Designing a minibinder against YhbY

Our target is the ribosome assembly RNA-binding protein YhbY, from Eubacteriales: MAINGNQRAYLRAEANSLDSLLHIGKDDVNENIITELDNLLRTRELVKVTVLKTNTTPIKELANDLAEKTAADIVQVIGRKFVLYKFSEELAKKGKTIYNL

We start from this helical minibinder of 90 residues: SLRAQSRALRNELRELRFLLYRNPNLSSSERRRLFYRMAKLAYKLAYIRAYIFYEEDKKNGKPGGPESKAVFKITLNRYKHYLKYAKEHQ

Structure prediction before any mutation:
Amino acid sequence: MAINGNQRAYLRAEANSLDSLLHIGKDDVNENIITELDNLLRTRELVKVTVLKTNTTPIKELANDLAEKTAADIVQVIGRKFVLYKFSEELAKKGKTIYNL
Amino acid sequence: SLRAQSRALRNELRELRFLLYRNPNLSSSERRRLFYRMAKLAYKLAYIRAYIFYEEDKKNGKPGGPESKAVFKITLNRYKHYLKYAKEHQ
């Protein structure tokens, strides 16, 4: 099941202190961005993305597209930023998951 | 739809993961059966997602399927230890 409302609220609170780890510029979504975002989700679980003003795609459309392509949950879309969450099997195997869902 | 099937498979894998990591009373045989089931679902998910995004690649003028290939790879990579286990214990 997708994350529920309580889980989303918890993750939004956690996201407030995050810096953006990925910036999307002039180029739209491509295979390199998909792979880079997946790597960030695998190691961090909760990732803030900034969409630079040079990209004219609606922010919510970009967030939905990347969430589908990485199989992540959308936590937040505010301004030109969005936050995605995905459980990391790699971190779980090591007992190092970051967020308690 | 295929997107709905993809989401259903993701949800089933999430539930099996929860059983695997949050149930302290699983026997070795129960854990093994969950690994095989997760491996099977991971392959099915990877192929369904690859098909979905290959069609998008074509619509976007990318007939080589570059996003489809990336999605296939990252999907299998997320479940790689279940896939490795299933291969080694066929």

The site is rich in charged side chains. Binder helix 1 runs past the target's Met1, Ala71 and Asp73 toward Phe87 and Glu89. Helix 2 meets the end of a target helix at Glu68 and Lys69, while helix 3 follows the target's Glu31, Ile34 and Asp38 and also reaches Glu89. Every structure and binding effect here is a computational prediction, not a measurement. The starting design is our first running best.

1. Grafting R14K+R22H onto the running best loosens its predicted grip on the target. On helix 1, Arg14 hydrogen-bonds to the backbone of target Met1 and forms a salt bridge with Asp73; the shorter lysine only rests against Met1. Position 22, previously without a steady partner, now grazes target Leu101. Binder Arg78 also trades target Asp38 for Glu89. Lost polar contacts may explain the drop, and we keep neither substitution.

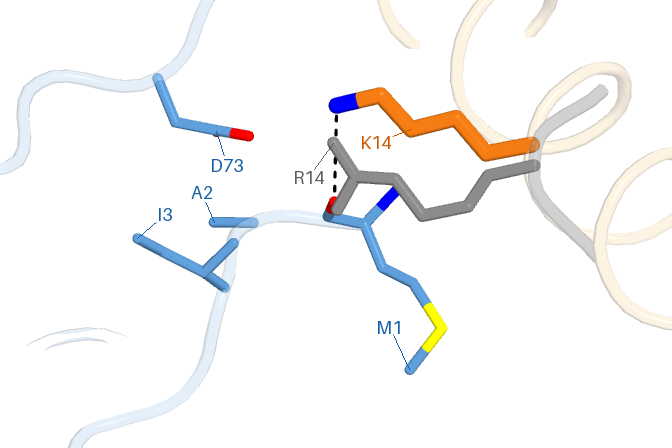
R14K beside target Met1 and Asp73, with the old side chain gray, the new one orange and target residues blue. Throughout, dashed lines are the polar contacts of just the one model drawn; the description keeps to bonds found in a majority of the models.

2. Summary for M38S+E56K+P66E: a large predicted setback. The candidate has no reliable placement on the target. Beforehand, binder Met38 skims target Glu89, Glu56 pairs with target Lys69, and Pro66 lies against target Glu31. Reversing the charge at 56 could repel Lys69, though the other substitutions may share the blame.

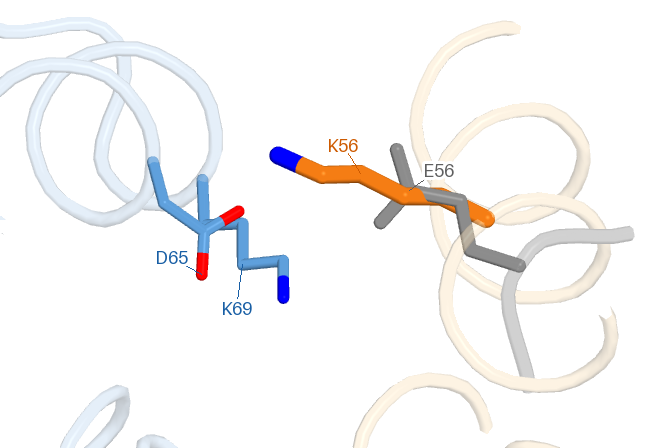
E56K, laid onto the earlier pose, near target Asp65 and Lys69.

3. In this binder, R49H+E67Y+I74K sharply reduces predicted binding. No convincing complex emerges, so we reason from the old contacts. Arg49, on helix 2, hydrogen-bonds to the backbone of target Glu68 and Lys69, which histidine may not reach. On helix 3, tyrosine removes the charge that pairs Glu67 with target Lys69, and lysine replaces the hydrophobic Ile74 lying against target Asp38.

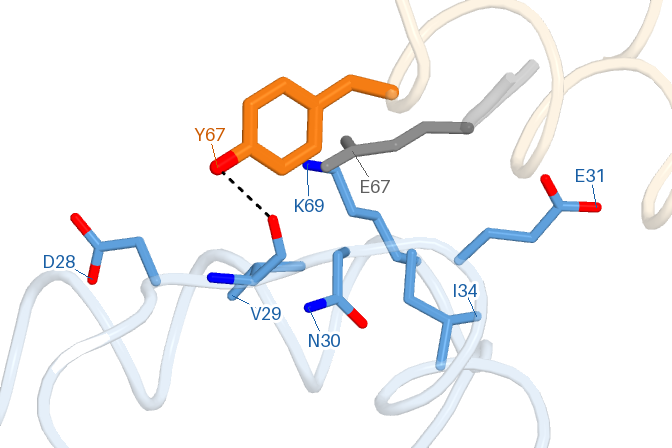
E67Y among target Asn30, Ile34 and Lys69.

4. Grafting R10I+R14K onto the running best improves its predicted grip. On helix 1, Ile10 sits against target Ala71 as arginine did, and a hydrophobic side chain plausibly suits that methyl group better. Lys14 loses the backbone bond to target Met1 but, unlike in candidate 1, keeps the salt bridge with Asp73. The contrast points toward Ile10 without isolating it. We carry both substitutions forward.

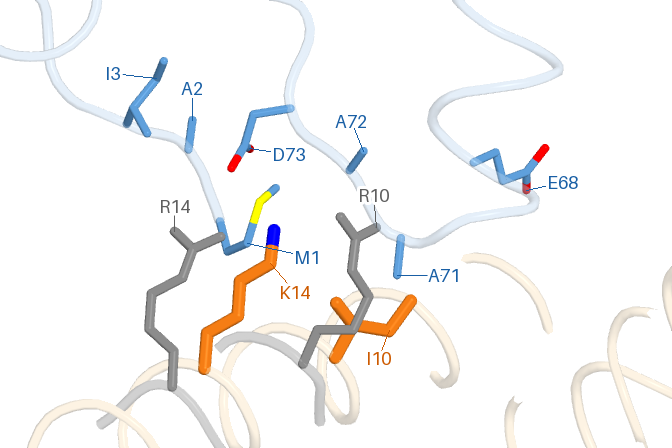
R10I+R14K near target Met1, Ala71 and Asp73.

5. Summary for R3E+V71M+I74V: a major setback in the prediction. The binder finds no dependable pose. Its Arg3 had formed a salt bridge with target Glu68, so glutamate would set acid against acid. Helix 3 may also fit less well, with a longer side chain at 71, facing target Ile34 and Lys69, and a shorter one at 74, facing Asp38.

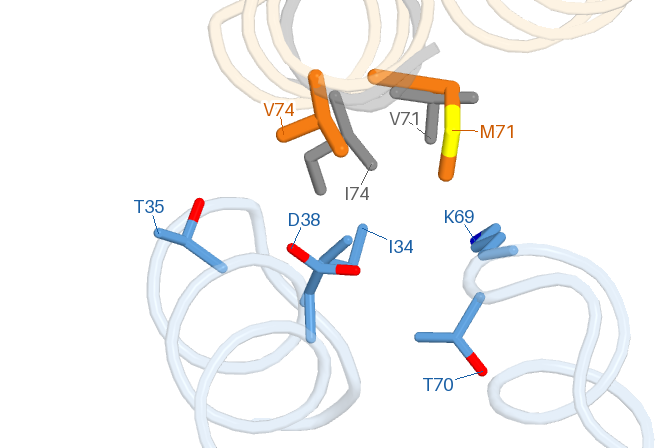
V71M+I74V, laid onto the earlier pose, near target Ile34, Asp38 and Lys69.

6. In this binder, Y21L+R78H greatly reduces computed binding. Tyr21, on helix 1, spreads across target Phe87, Glu89, Ala92 and Lys93 and hydrogen-bonds to Glu89. Leucine, lacking both ring and hydroxyl, keeps only Phe87. On helix 3, His78 makes hydrogen bonds to target Lys86 and Glu89 in place of arginine's salt bridge with Glu89. Either loss could matter.

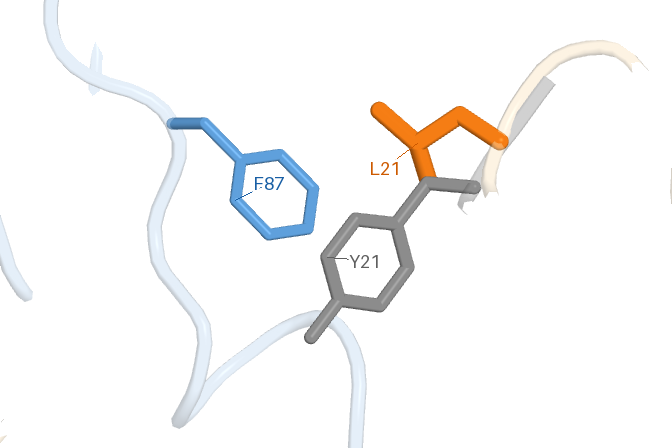
Y21L beside target Phe87, with the old binder laid onto the new pose.

7. Adding R17Q+F18H+Y85W to the running best tightens its modelled grip. Binder Gln17 stays against target Phe87 and Glu89 and adds a hydrogen bond to Glu89. On helix 3, the broader ring of Trp85 covers target Glu89 as well as the Lys93 that tyrosine touched. Position 18 has no steady contact either way, while binder Arg78 gains a salt bridge with target Glu90. Fuller coverage of this patch probably helps, and all three substitutions join the running best.

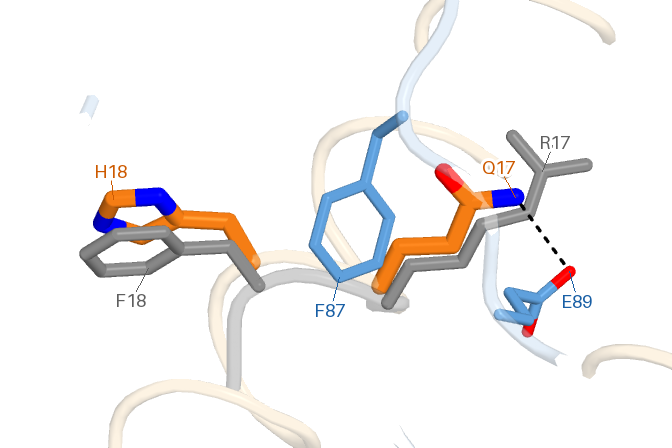
R17Q+F18H with target Phe87 and Glu89.

8. Summary for F53L+V71R: a large computed setback. We get no trustworthy arrangement of the two proteins. Phe53, on helix 2, had lain across target Glu68 and Lys69, and leucine offers less surface for that. Binder Val71 had only brushed target Ile34 and Lys69, but arginine could bring both crowding and repulsion beside that lysine.

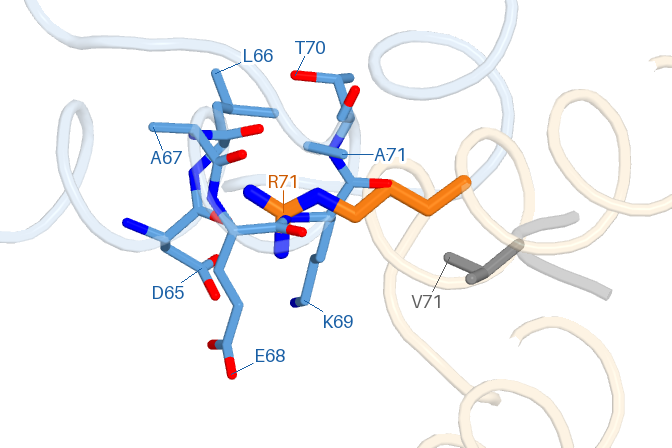
V71R, laid onto the earlier pose, beside the target stretch from Asp65 to Ala71.

9. In this binder, R22H+E67I leaves predicted binding about the same. His22 gives up arginine's hydrogen bond to the backbone of target Leu101. Ile67 loses the salt bridge with target Lys69 but nestles against Asn30, Ile34 and Lys69, so packing may substitute for charge. Binder Arg78 meanwhile moves from target Glu89 and Glu90 to Asp38. The running best stands.

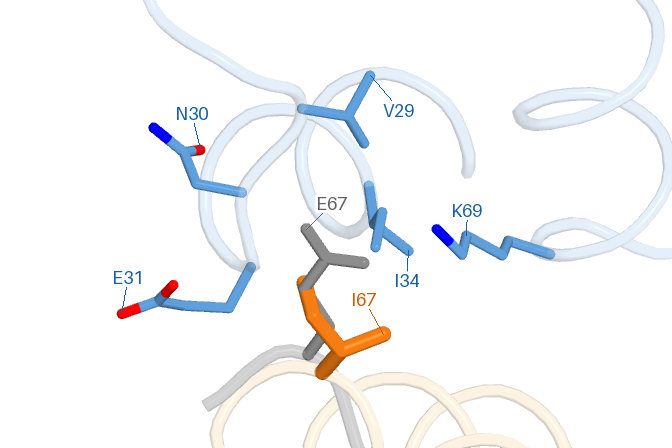
E67I among target Asn30, Ile34 and Lys69.

10. Grafting R22H+T75W+Y82N onto the running best leaves its predicted grip essentially unchanged. This time His22 keeps the backbone bond to target Leu101. On helix 3, Trp75 makes a new contact with target Ala71, which binder Ile10 lets go. The smaller Asn82 still hydrogen-bonds to target Glu89 but loses tyrosine's packing there. Gains and losses seem to cancel, and we adopt none of these substitutions.

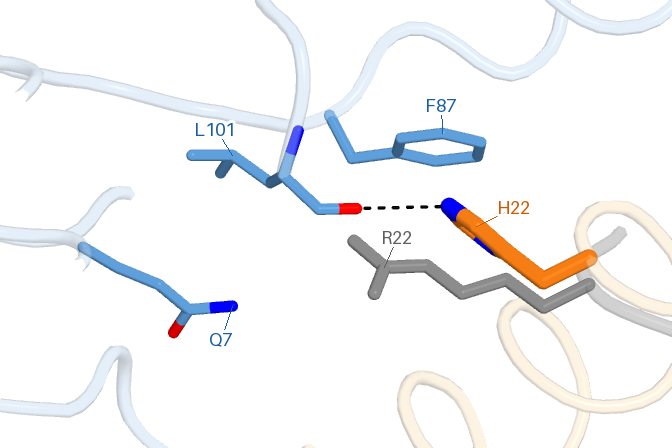
R22H near target Gln7, Phe87 and Leu101.

11. Summary for R78K+Y82N: a predicted setback. Lysine keeps the charge of binder Arg78, yet loses its salt bridges with target Glu89 and Glu90 and sits near the like-charged Lys86. Binder Asn82 hydrogen-bonds to target Glu89 and Lys93, without tyrosine's packing. Because Y82N is tolerated in candidate 10, suspicion falls on position 78, where arginine's reach and broad charged tip may be needed.

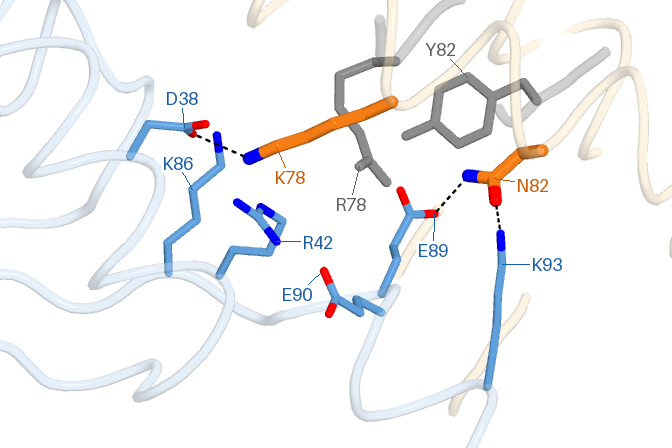
R78K+Y82N near target Lys86, Glu89, Glu90 and Lys93.

12. In this binder, N11H+F35Q+F53L is expected to reduce binding severely. The candidate's position on the target is uncertain. In the running best, Asn11 bonds to the backbone of target Met1, Phe35 grazes target Lys93, and Phe53 covers target Glu68 and Lys69. F53L recurs from candidate 8, suggesting that the ring matters, although neither candidate tests it alone.

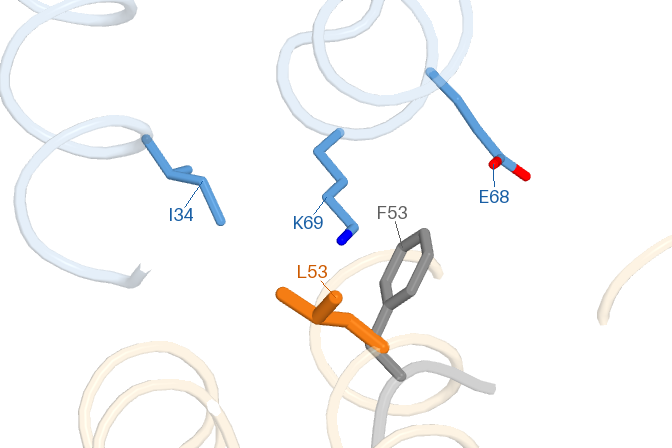
F53L, laid onto the earlier pose, near target Ile34, Glu68 and Lys69.

13. Grafting R49Y+A70E+I74V onto the running best greatly loosens its computed grip. No pose is well supported. Tyrosine is unlikely to reproduce the bonds from binder Arg49 to the backbone of target Glu68 and Lys69. Binder Ala70 had rested on target Glu31, where another acid should be unwelcome, and valine trims the side chain facing target Asp38.

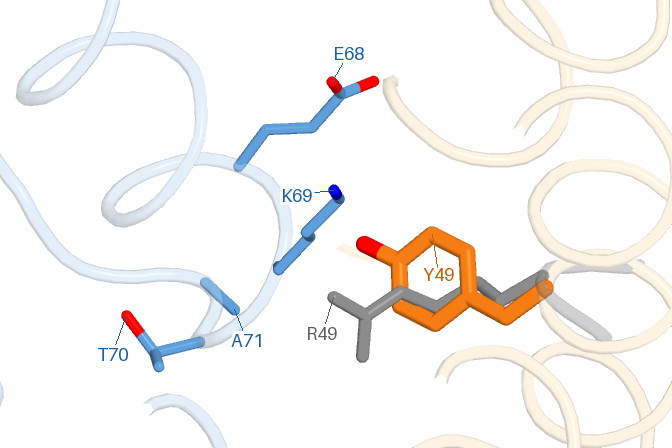
R49Y, laid onto the earlier pose, beside target Glu68 through Ala71.

14. Summary for I10M+V71A: a large setback in modelled binding. Met10 touches target Ala71 just as isoleucine did, while alanine at binder position 71 loses a faint contact with target Ile34 and still skims Lys69. Elsewhere, binder Lys14 loses its backbone bond to target Ala71, Arg78 releases target Glu90, and Glu67 nears the like-charged target Asp65. The contacts at the substituted positions hardly explain so large a drop.

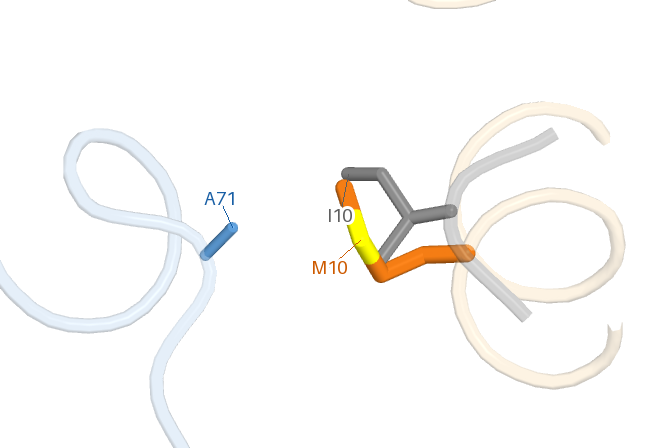
I10M beside target Ala71.

15. In this binder, K14I+R49N+A70R strongly reduces predicted binding. There is no credible complex to inspect. Isoleucine cannot replace the salt bridge from binder Lys14 to target Asp73, or its bond to the Ala71 backbone. Asn49 is probably too short to reach the target backbone as arginine did. Arg70 would complement target Glu31 in charge, but may be too bulky for alanine's place.

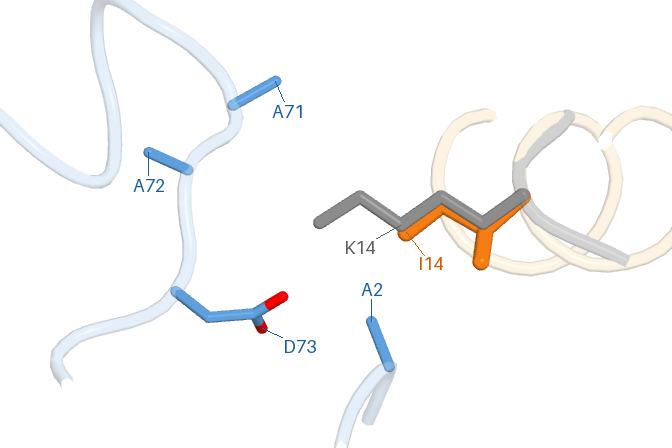
K14I, laid onto the earlier pose, near target Ala71 and Asp73.

16. Adding Y21K+E67Q+A70V to the running best weakens its predicted grip considerably. Lys21 keeps target Phe87 and reaches Leu101, but abandons Glu89, Ala92 and Lys93. Gln67 turns the salt bridge with target Lys69 into a hydrogen bond and loses Val29 and Asn30. Val70 touches target Ile34 and Thr35 as well as Glu31, without rescuing the candidate. As in candidate 6, the missing tyrosine is a plausible cause.

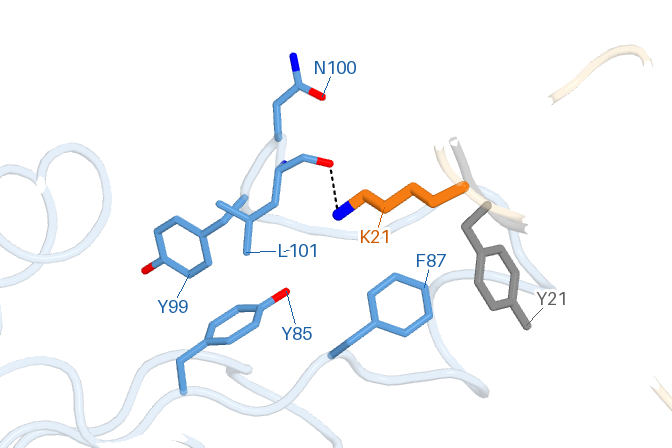
Y21K near target Phe87 and Leu101, with the old binder laid onto the new pose.

17. Summary for R22E+R49H+R78N: a severe predicted setback. The binder has no clear placement once these arginines go. Arg22 had bonded to the target backbone at Leu101, Arg49 to the backbone at Glu68 and Lys69, and Arg78 had paired with target Glu89 and Glu90. Shorter side chains and less positive charge likely suit this acid-rich surface poorly.

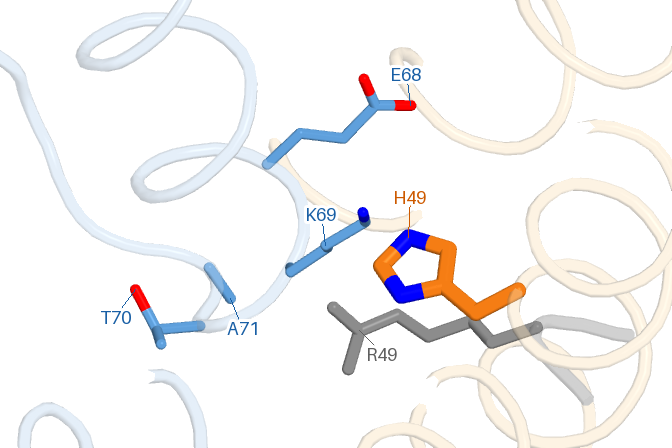
R49H beside target Glu68 through Ala71.

The best design overall is candidate 7, which carries R10I+R14K+R17Q+F18H+Y85W and is predicted to bind better than the start, with a confidently modelled interface: SLRAQSRALINELKELQHLLYRNPNLSSSERRRLFYRMAKLAYKLAYIRAYIFYEEDKKNGKPGGPESKAVFKITLNRYKHYLKWAKEHQ

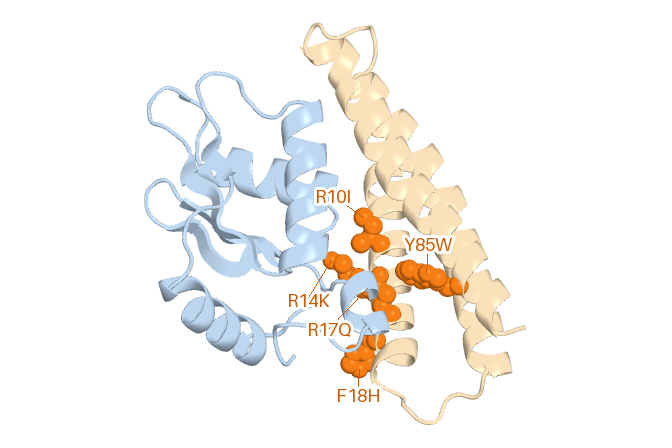
The final complex, with the target pale blue, the binder pale orange and side chains that differ from the start as orange spheres.

So what does this target want? Every candidate combines substitutions, so preferences at single positions are inferences. Around target Phe87, Glu89, Glu90 and Lys93, the predictions favor broad rings and hydrogen-bond donors: the binder's Tyr21, Gln17, Trp85 and Arg78. They favor isoleucine at binder position 10 against target Ala71, together with lysine at 14 for Asp73. At target Glu68 and Lys69, they favor keeping binder Arg49 to bond the backbone, Phe53 to supply a flat surface, and Arg3 to pair with the acid. Along helix 3, they favor the modest hydrophobic side chains of Ala70, Val71 and Ile74.

The predictions leave room for His22, Ile67, Trp75 and Asn82 in the binder, in the combinations tried. They argue against resizing binder positions 70, 71 and 74, removing the rings at 21 and 53, replacing the arginines at 49 and 78, or introducing a like charge opposite target Glu31, Glu68 or Lys69.